Reshaping a Minibinder for an SRPBCC Domain Protein

The surface covered by the binder is made of helices, strands and loops, with nonpolar side chains lying among charged and polar ones. It belongs to an SRPBCC domain-containing protein from Lewinellaceae, and the binder is a helical miniprotein of 85 residues. All structures and binding changes described here are computed predictions, and none has been measured.

The target sequence is: MENTVWEFQHAVTCQASCAQIWSFLTDVTNWERLEGTTVNWIRIYGPFDTGTNGETKMPGKMPQRWVIGPVEEERLMVIEVPLEGAVFYNRTELESLEEGKTRILRTMSLAGPNAAGMTDGMQAFEQNAPLGLAKMAREIEAKVAEERKNS

The starting binder is: SEEREERIRERLQKALDFLLEFMEKNGLDELYAEYEKAKEIIDDDEVDAEERVIALNELIDAIEEKKKNKILYLIFIYEHFFIYS

Modelled complex:
């Protein structure tokens, strides 16, 4: 889109299948559990499909709405965060590298008529987002390992 | 766990450092008292994690009122909370 003013990509390798990663990502209780005491609750208002709304409530704040954008099962999801005259996009893509090993590619972007005035501080996303994606990958791997022990 | 809560506290302390630098670069010295309040709460060993998160968010609110920059919530909140997922 012509209004995209910022974009940042990063990736991690995860020792899990696309299906295992997808199952983790589409269960918002996993999001809530990872955040712990820094989030009051995370809610999705419908199935994990395009157009479904959700909200994240943080201590001391009004809930922040997000919307599920494009979804292709076990391959692609986009979470859209509407702002005033702009949208922040969190796109996640899964590529199978070999059995039980997946590349997770995340593309964060900011677009819209007001987005040009919102780019201050985007360096913090660039510095911290790869660390967050790596932590998520390790949590998924730990859950997969635990499931193998119990099956 | 206590280790997870300590990592959250450390993340909030890093966020305070970023916000102070942002305030200095943007001429927001008038908010230094609000910064000091947030820092005292976040650094206090007896304060729980929810109170620390509220303190950071109140400082972000104060900055956004003066600077009209709503993206700061996304930088700090979504990196800690939403963007991980």

At the start, the binder's third helix lies along the target's Thr37, Thr38, Pro59 and Lys61, while its C-terminal loop reaches target residues including Trp31, Met108 and Gly132. Each trial makes one or more substitutions in the template, meaning the best design so far, and is judged against it.

In the first trial, Leu74Val/Ile77Tyr/Ile83Tyr in the binder is expected to raise affinity for the target. Leu74 and Ile77, in the fourth helix, have no consistent partners, whereas Val74 meets the target's Phe88 and Tyr77 lies against its Thr38 and Met58. In the terminal loop, position 83 leaves target Met108 for Leu34, Glu35 and Lys135. Tyrosine's broad ring and polar tip plausibly suit such mixed surfaces, but the binder also shifts as a whole, and no single substitution can take the credit. This variant becomes the template.

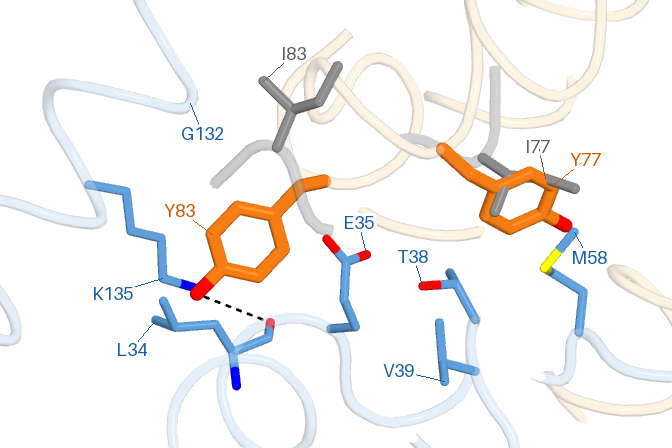
Ile83Tyr and Ile77Tyr near target Leu34, Glu35, Thr38, Met58 and Lys135, with the old binder laid onto the new pose, old side chains gray, new ones orange and target residues blue. Each close-up shows one of several predicted models, with close polar atoms joined by dashes; the text follows the consensus of the predictions, so the two can differ.

According to the structural model, Asn57Phe decreases binding to the target. Asn57, in the third helix, forms a hydrogen bond to the backbone of target Pro59 and rests against Lys61. Phenylalanine touches the target's Met58 and Lys61 but cannot make that bond, which suggests that a polar partner for this backbone is worth more than added nonpolar area. The template keeps Asn57.

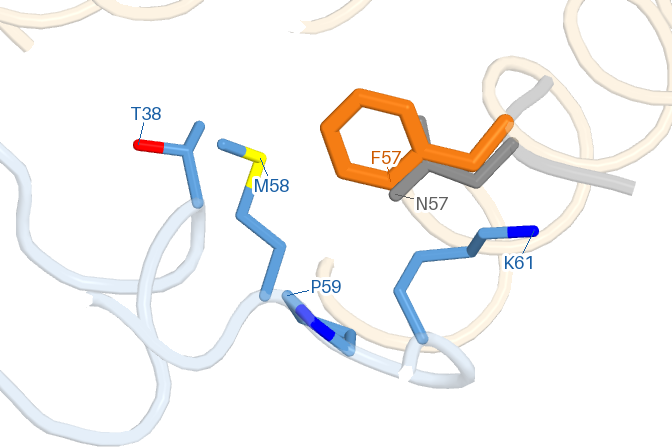
Asn57Phe beside target Met58, Pro59 and Lys61.

The Glu50Gln variant's affinity probably sinks below that of the template. Both side chains, also in the third helix, touch target Pro59, so the local contacts do not explain the decline. Farther away, binder Tyr83 loses the target's Leu34 and Lys135, although Tyr84 picks up Leu34. Glu50 stays.

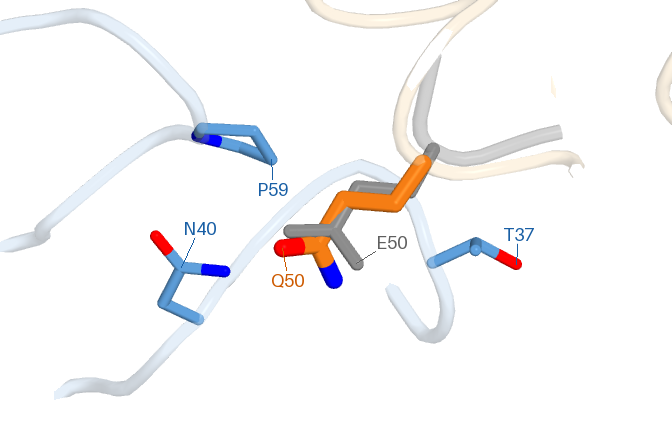
Glu50Gln with target Thr37, Asn40 and Pro59.

For the Arg7Tyr variant, the predicted strength of binding shrinks. Arg7, in the first helix, has no regular partner in the template, and tyrosine gains one in target Lys135. However, the binder moves, and its Tyr78 loses contact with the target's Trp66 along with hydrogen bonds to Thr56 and Asn90. The new contact may not repay the wider rearrangement, and the substitution is dropped.

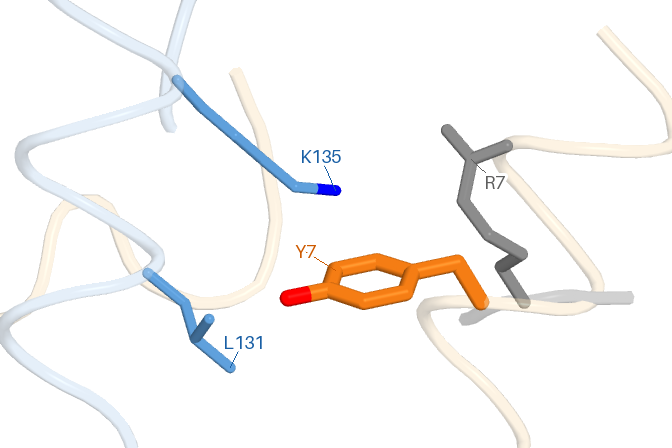
Arg7Tyr near target Leu131 and Lys135.

Phe22Gln/Val74Ile in the binder is expected to lower affinity sharply. In the template, Phe22 of the first helix lies against target Asp120 and Val74 against Phe88. The variant cannot be placed reliably on the target, so its contacts are unknown. Losing an aromatic ring or crowding position 74 could each be responsible, and neither substitution is retained.

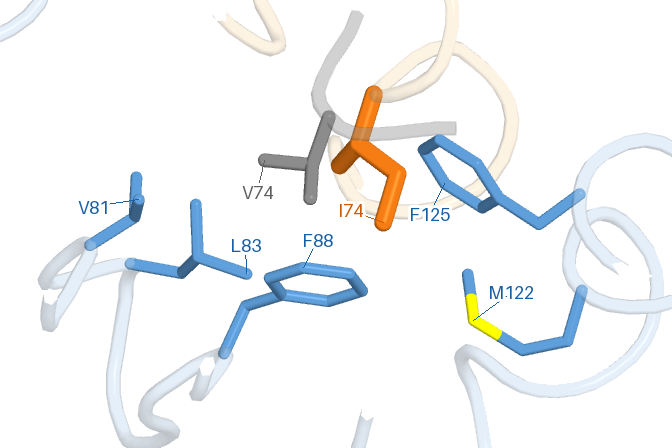
Val74Ile among target Val81, Leu83, Phe88, Met122 and Phe125.

According to the model, Ile54Ala/Phe76Ile weakens binding. Ile54 of the third helix covers target Pro59, and Phe76 of the fourth grazes Phe125. Both replacements remove nonpolar bulk, which might loosen the interface or the binder's own fold, but the predicted arrangement is too uncertain to say. The template stands.

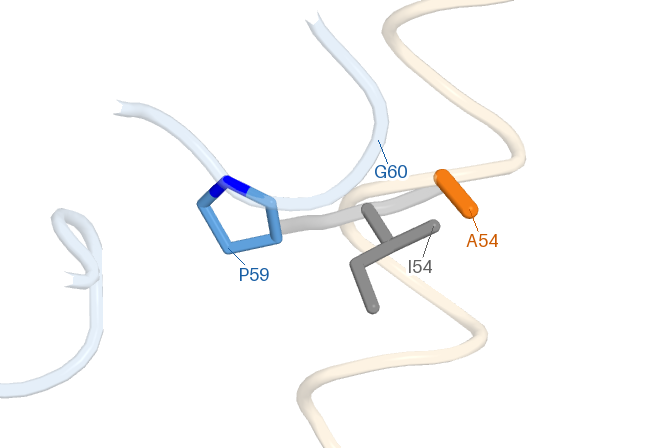
Ile54Ala beside target Pro59 and Gly60.

The Glu79Leu/Tyr84Asp variant's affinity probably stays level with that of the template. Glu79, in the fourth helix, touches the target's Phe88 and Met108 and hydrogen-bonds to Asn90, while leucine finds no lasting partner. In the terminal loop, Tyr84 lies against target Leu131, Gly132 and Lys135; as the binder shifts, Asp84 instead meets Gly36 and makes a backbone-to-backbone hydrogen bond with Leu34. The new arrangement seems an even trade and is not adopted.

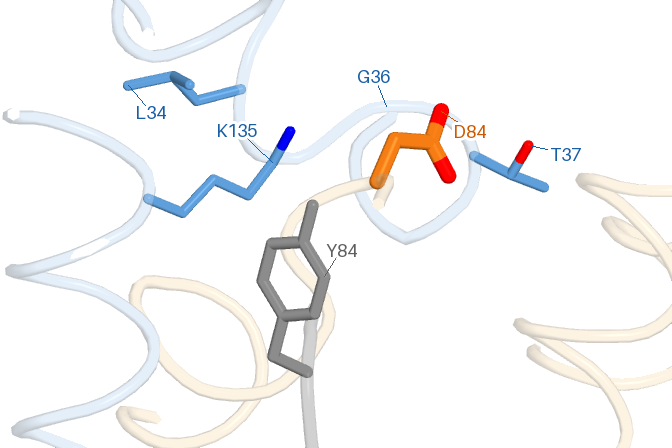
Tyr84Asp with target Leu34, Gly36, Thr37 and Lys135, the old binder laid onto the new pose.

For the Tyr73Thr variant, the predicted strength of binding grows greatly. Tyr73, in the fourth helix, leans on the target's Met58 and Lys61. Threonine gives up Met58 but adds a hydrogen bond to Lys61, and binder Glu64 gains a salt bridge to the same lysine. A short hydroxyl-bearing side chain probably lets polar partners gather around this positive charge better than a large ring does. Binder Tyr78 loses its hydrogen bonds to target Thr56 and Asn90 here too, so those bonds appear dispensable. Thr73 enters the template.

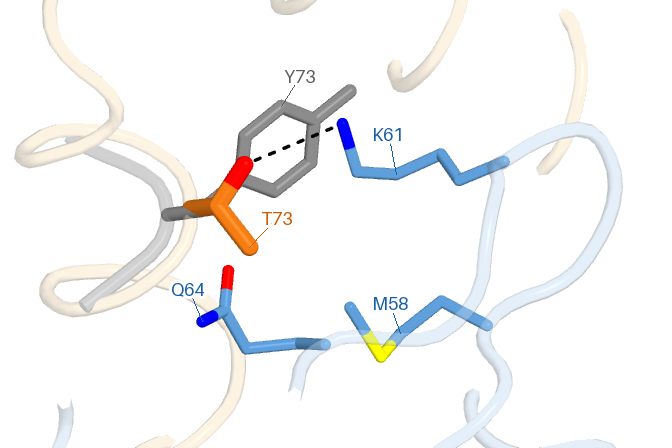
Tyr73Thr with target Met58, Lys61 and Gln64.

Lys70Gly in the binder is expected to reduce affinity. Lys70, near the start of the fourth helix, only brushes the target's Gln64 and Leu83. Glycine remains marginally in touch with Leu83, and binder Tyr78 loses target Val81. Because glycine favors flexibility, the cost may come from a less stable helix more than from lost contact. Lys70 is kept.

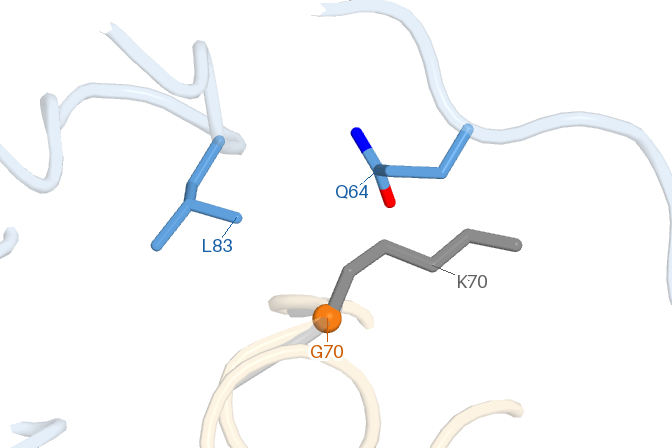
Lys70Gly near target Gln64 and Leu83.

In the structural model, Phe82Ala leaves binding unaffected. Phe82, in the terminal loop, lies against the target's Asn128, Ala129 and Gly132, while alanine has no persistent contact. The ring therefore seems to contribute little despite its place at the interface. With nothing gained, the template is unchanged.

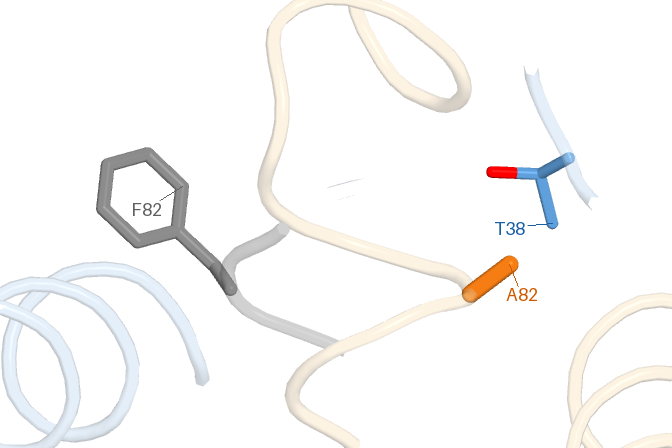
Phe82Ala and target Thr38, with the old binder laid onto the new pose.

The Glu50Asp/Val74Gln variant's affinity probably falls far below that of the template. Glu50 touches target Pro59, and Val74 now sits among the target's Leu83, Phe88 and Phe125. No trustworthy complex emerges for the variant. A polar amide would be poorly accommodated in that nonpolar cluster, but the shorter side chain at position 50 may also matter. Both substitutions are set aside.

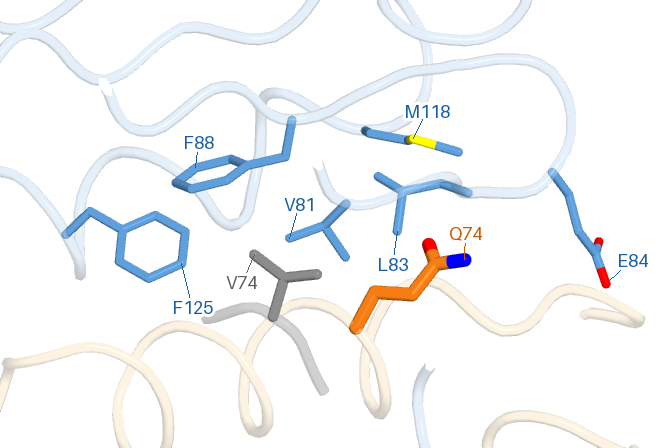
Val74Gln among target Val81, Leu83, Phe88, Met118 and Phe125.

For the Phe18Trp/Glu79Thr variant, binding is predicted to strengthen. In the first helix, the larger ring of Trp18 keeps the target's Gly121 and Ala124 and extends to Phe125. Thr79 retains target Met108 but gives up glutamate's contacts with Phe88 and Phe125 and its hydrogen bond to Asn90. Binder Tyr83 also gains a backbone hydrogen bond with target Lys135. Wider aromatic coverage could help, as could removing a charge from nonpolar surroundings. The pair is carried forward as the new template.

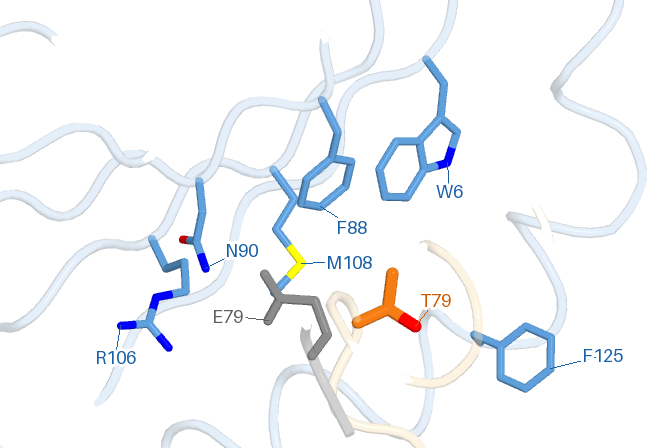
Glu79Thr with target Phe88, Asn90, Arg106, Met108 and Phe125.

Val53Ile/Phe81Leu in the binder is expected to lower affinity. In the third helix, Ile53 adds target Thr37 to valine's contacts with Thr38 and Pro59, but nearby binder Glu50 loses Pro59 and a hydrogen bond to target Asn40. In the terminal loop, position 81 exchanges the target's Phe125 for Ala124 and Asn128. Crowding near Pro59 or the lost contact between aromatic rings could account for the decline. Neither substitution is kept.

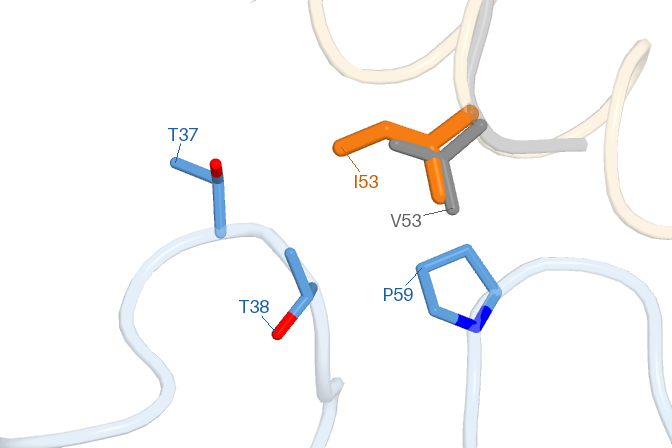
Val53Ile beside target Thr37, Thr38 and Pro59.

According to the model, Trp18Phe/His80Phe leaves binding about the same. Phe18 keeps the target's Gly121 and Ala124 but no longer reaches Phe125. In the terminal loop, His80 hydrogen-bonds to target Arg106, whereas Phe80 just skims Ala124 and Asn128. Unless the two changes offset each other, neither the tryptophan nor that hydrogen bond is crucial. The template retains Trp18 and His80.

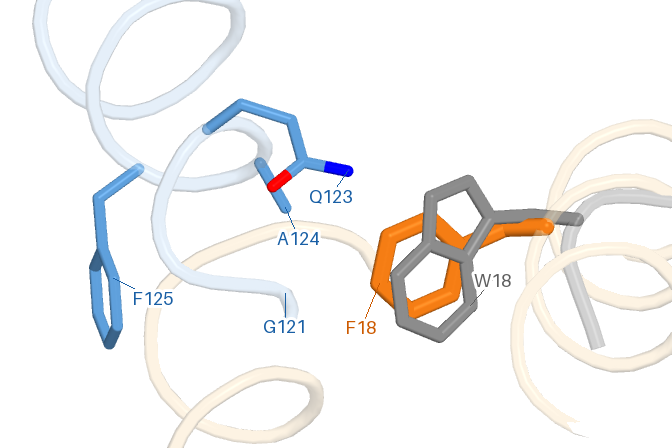
Trp18Phe with target Gly121, Ala124 and Phe125.

The Phe82Gln variant's affinity probably drops below that of the template. Phe82 rests against target Thr38 in this template, and glutamine meets Glu35 instead. Binder Tyr83 loses its own contact with Glu35, and His80 its bond to target Arg106. Since alanine is tolerated here in an earlier template, the likelier cause is glutamine rearranging the loop, more than the absence of the ring. Phe82 remains.

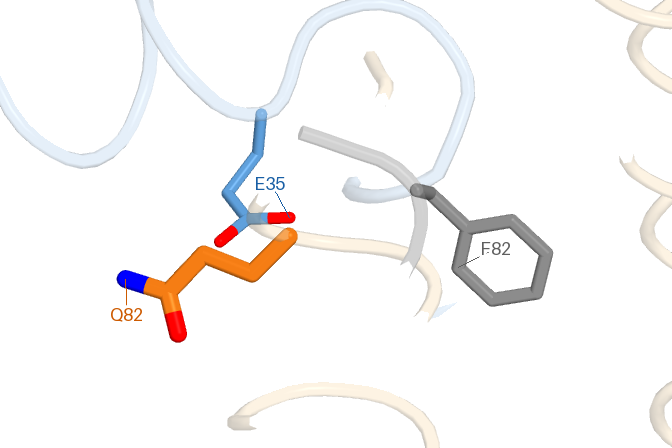
Phe82Gln and target Glu35, with the old binder laid onto the new pose.

For the Arg4Gln/Glu50Ser/His80Arg variant, the predicted strength of binding persists. Position 4, in the first helix, has no stable target contact in either form. Ser50 relinquishes the target's Asn40 and Pro59 and only grazes Thr37, while Arg80 trades the bond with target Arg106 for contact with Thr38. New contacts elsewhere, including binder Ile75 with target Trp6, may compensate. Glutamate is thus not required at position 50 in this combination, but the variant is not adopted.

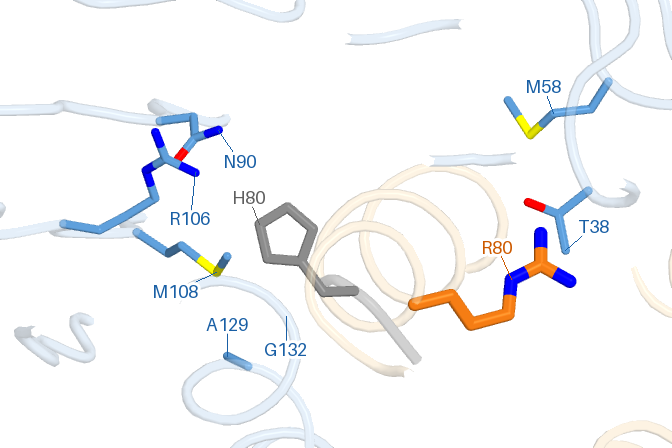
His80Arg with target Thr38, Met58, Asn90, Arg106 and Met108.

Asn26Lys/His80Phe in the binder is expected to weaken affinity. Asn26, in the first helix, hydrogen-bonds to target Asp120, and lysine replaces this with a salt bridge. Phe80 again forfeits the bond to target Arg106 for glancing contact with Ala124 and Asn128. Meanwhile, binder Val74 loses target Leu83, and Tyr78 loses Gln64 and Val81. Phe80 is tolerated alongside Trp18Phe, which casts suspicion on Lys26 without isolating it. A new salt bridge does not guarantee a better design, and the template is retained.

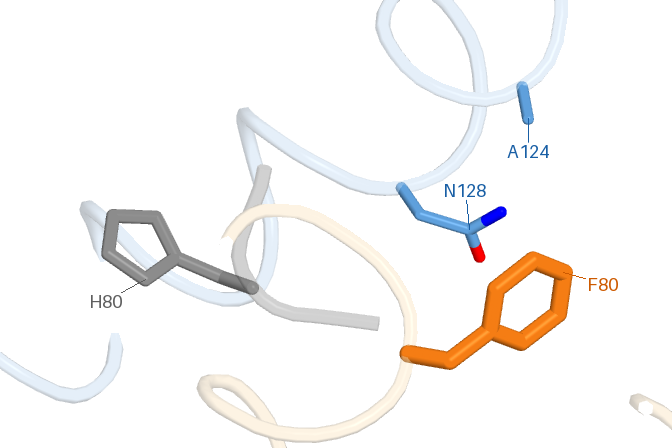
His80Phe near target Ala124 and Asn128, with the old binder laid onto the new pose.

The best design overall is the template established by Phe18Trp/Glu79Thr, which also carries Tyr73Thr and Leu74Val/Ile77Tyr/Ile83Tyr. It is predicted to bind far better than the starting design, and its interface is modelled with confidence.

The final sequence is: SEEREERIRERLQKALDWLLEFMEKNGLDELYAEYEKAKEIIDDDEVDAEERVIALNELIDAIEEKKKNKILTVIFYYTHFFYYS

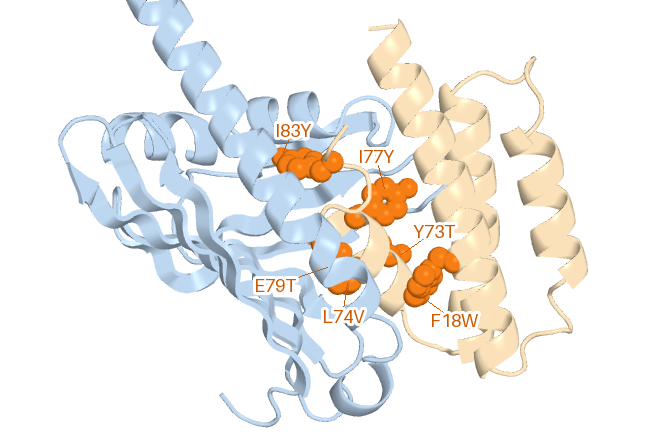
The whole final complex, with the target pale blue, the binder pale orange and the side chains that differ from the start as orange spheres.

The predictions favor a binder that gives the target's loop from Pro59 to Lys61 well-placed polar partners. Asn57 bonds to its backbone, while Thr73, Asp61 and Glu64 surround the target lysine, with Val53 and Ile54 covering the proline. The clearest single lesson is that position 73 does better with small, polar threonine than with tyrosine.

The predictions also favor nonpolar cover for the target's Leu83, Phe88, Met108, Met122 and Phe125, supplied by binder Ile71, Val74, Ile75, Phe76, Tyr78, Thr79 and Phe81, with an aromatic ring at position 18 alongside. Tyrosines at binder positions 77 and 83 fit the mixed surfaces around target Thr38 and Glu35, although they are tested only together with Val74. Binder positions 80 and 84 accept some change in combination with other substitutions, and position 82 accepts alanine.

The substitutions to avoid, on the same computed evidence, are aromatic rings at binder positions 7 and 57, glycine at 70, and glutamine at 50 or 82. Replacing Val74 or Phe22 also calls for caution, since the largest predicted losses involve them, though always in paired substitutions.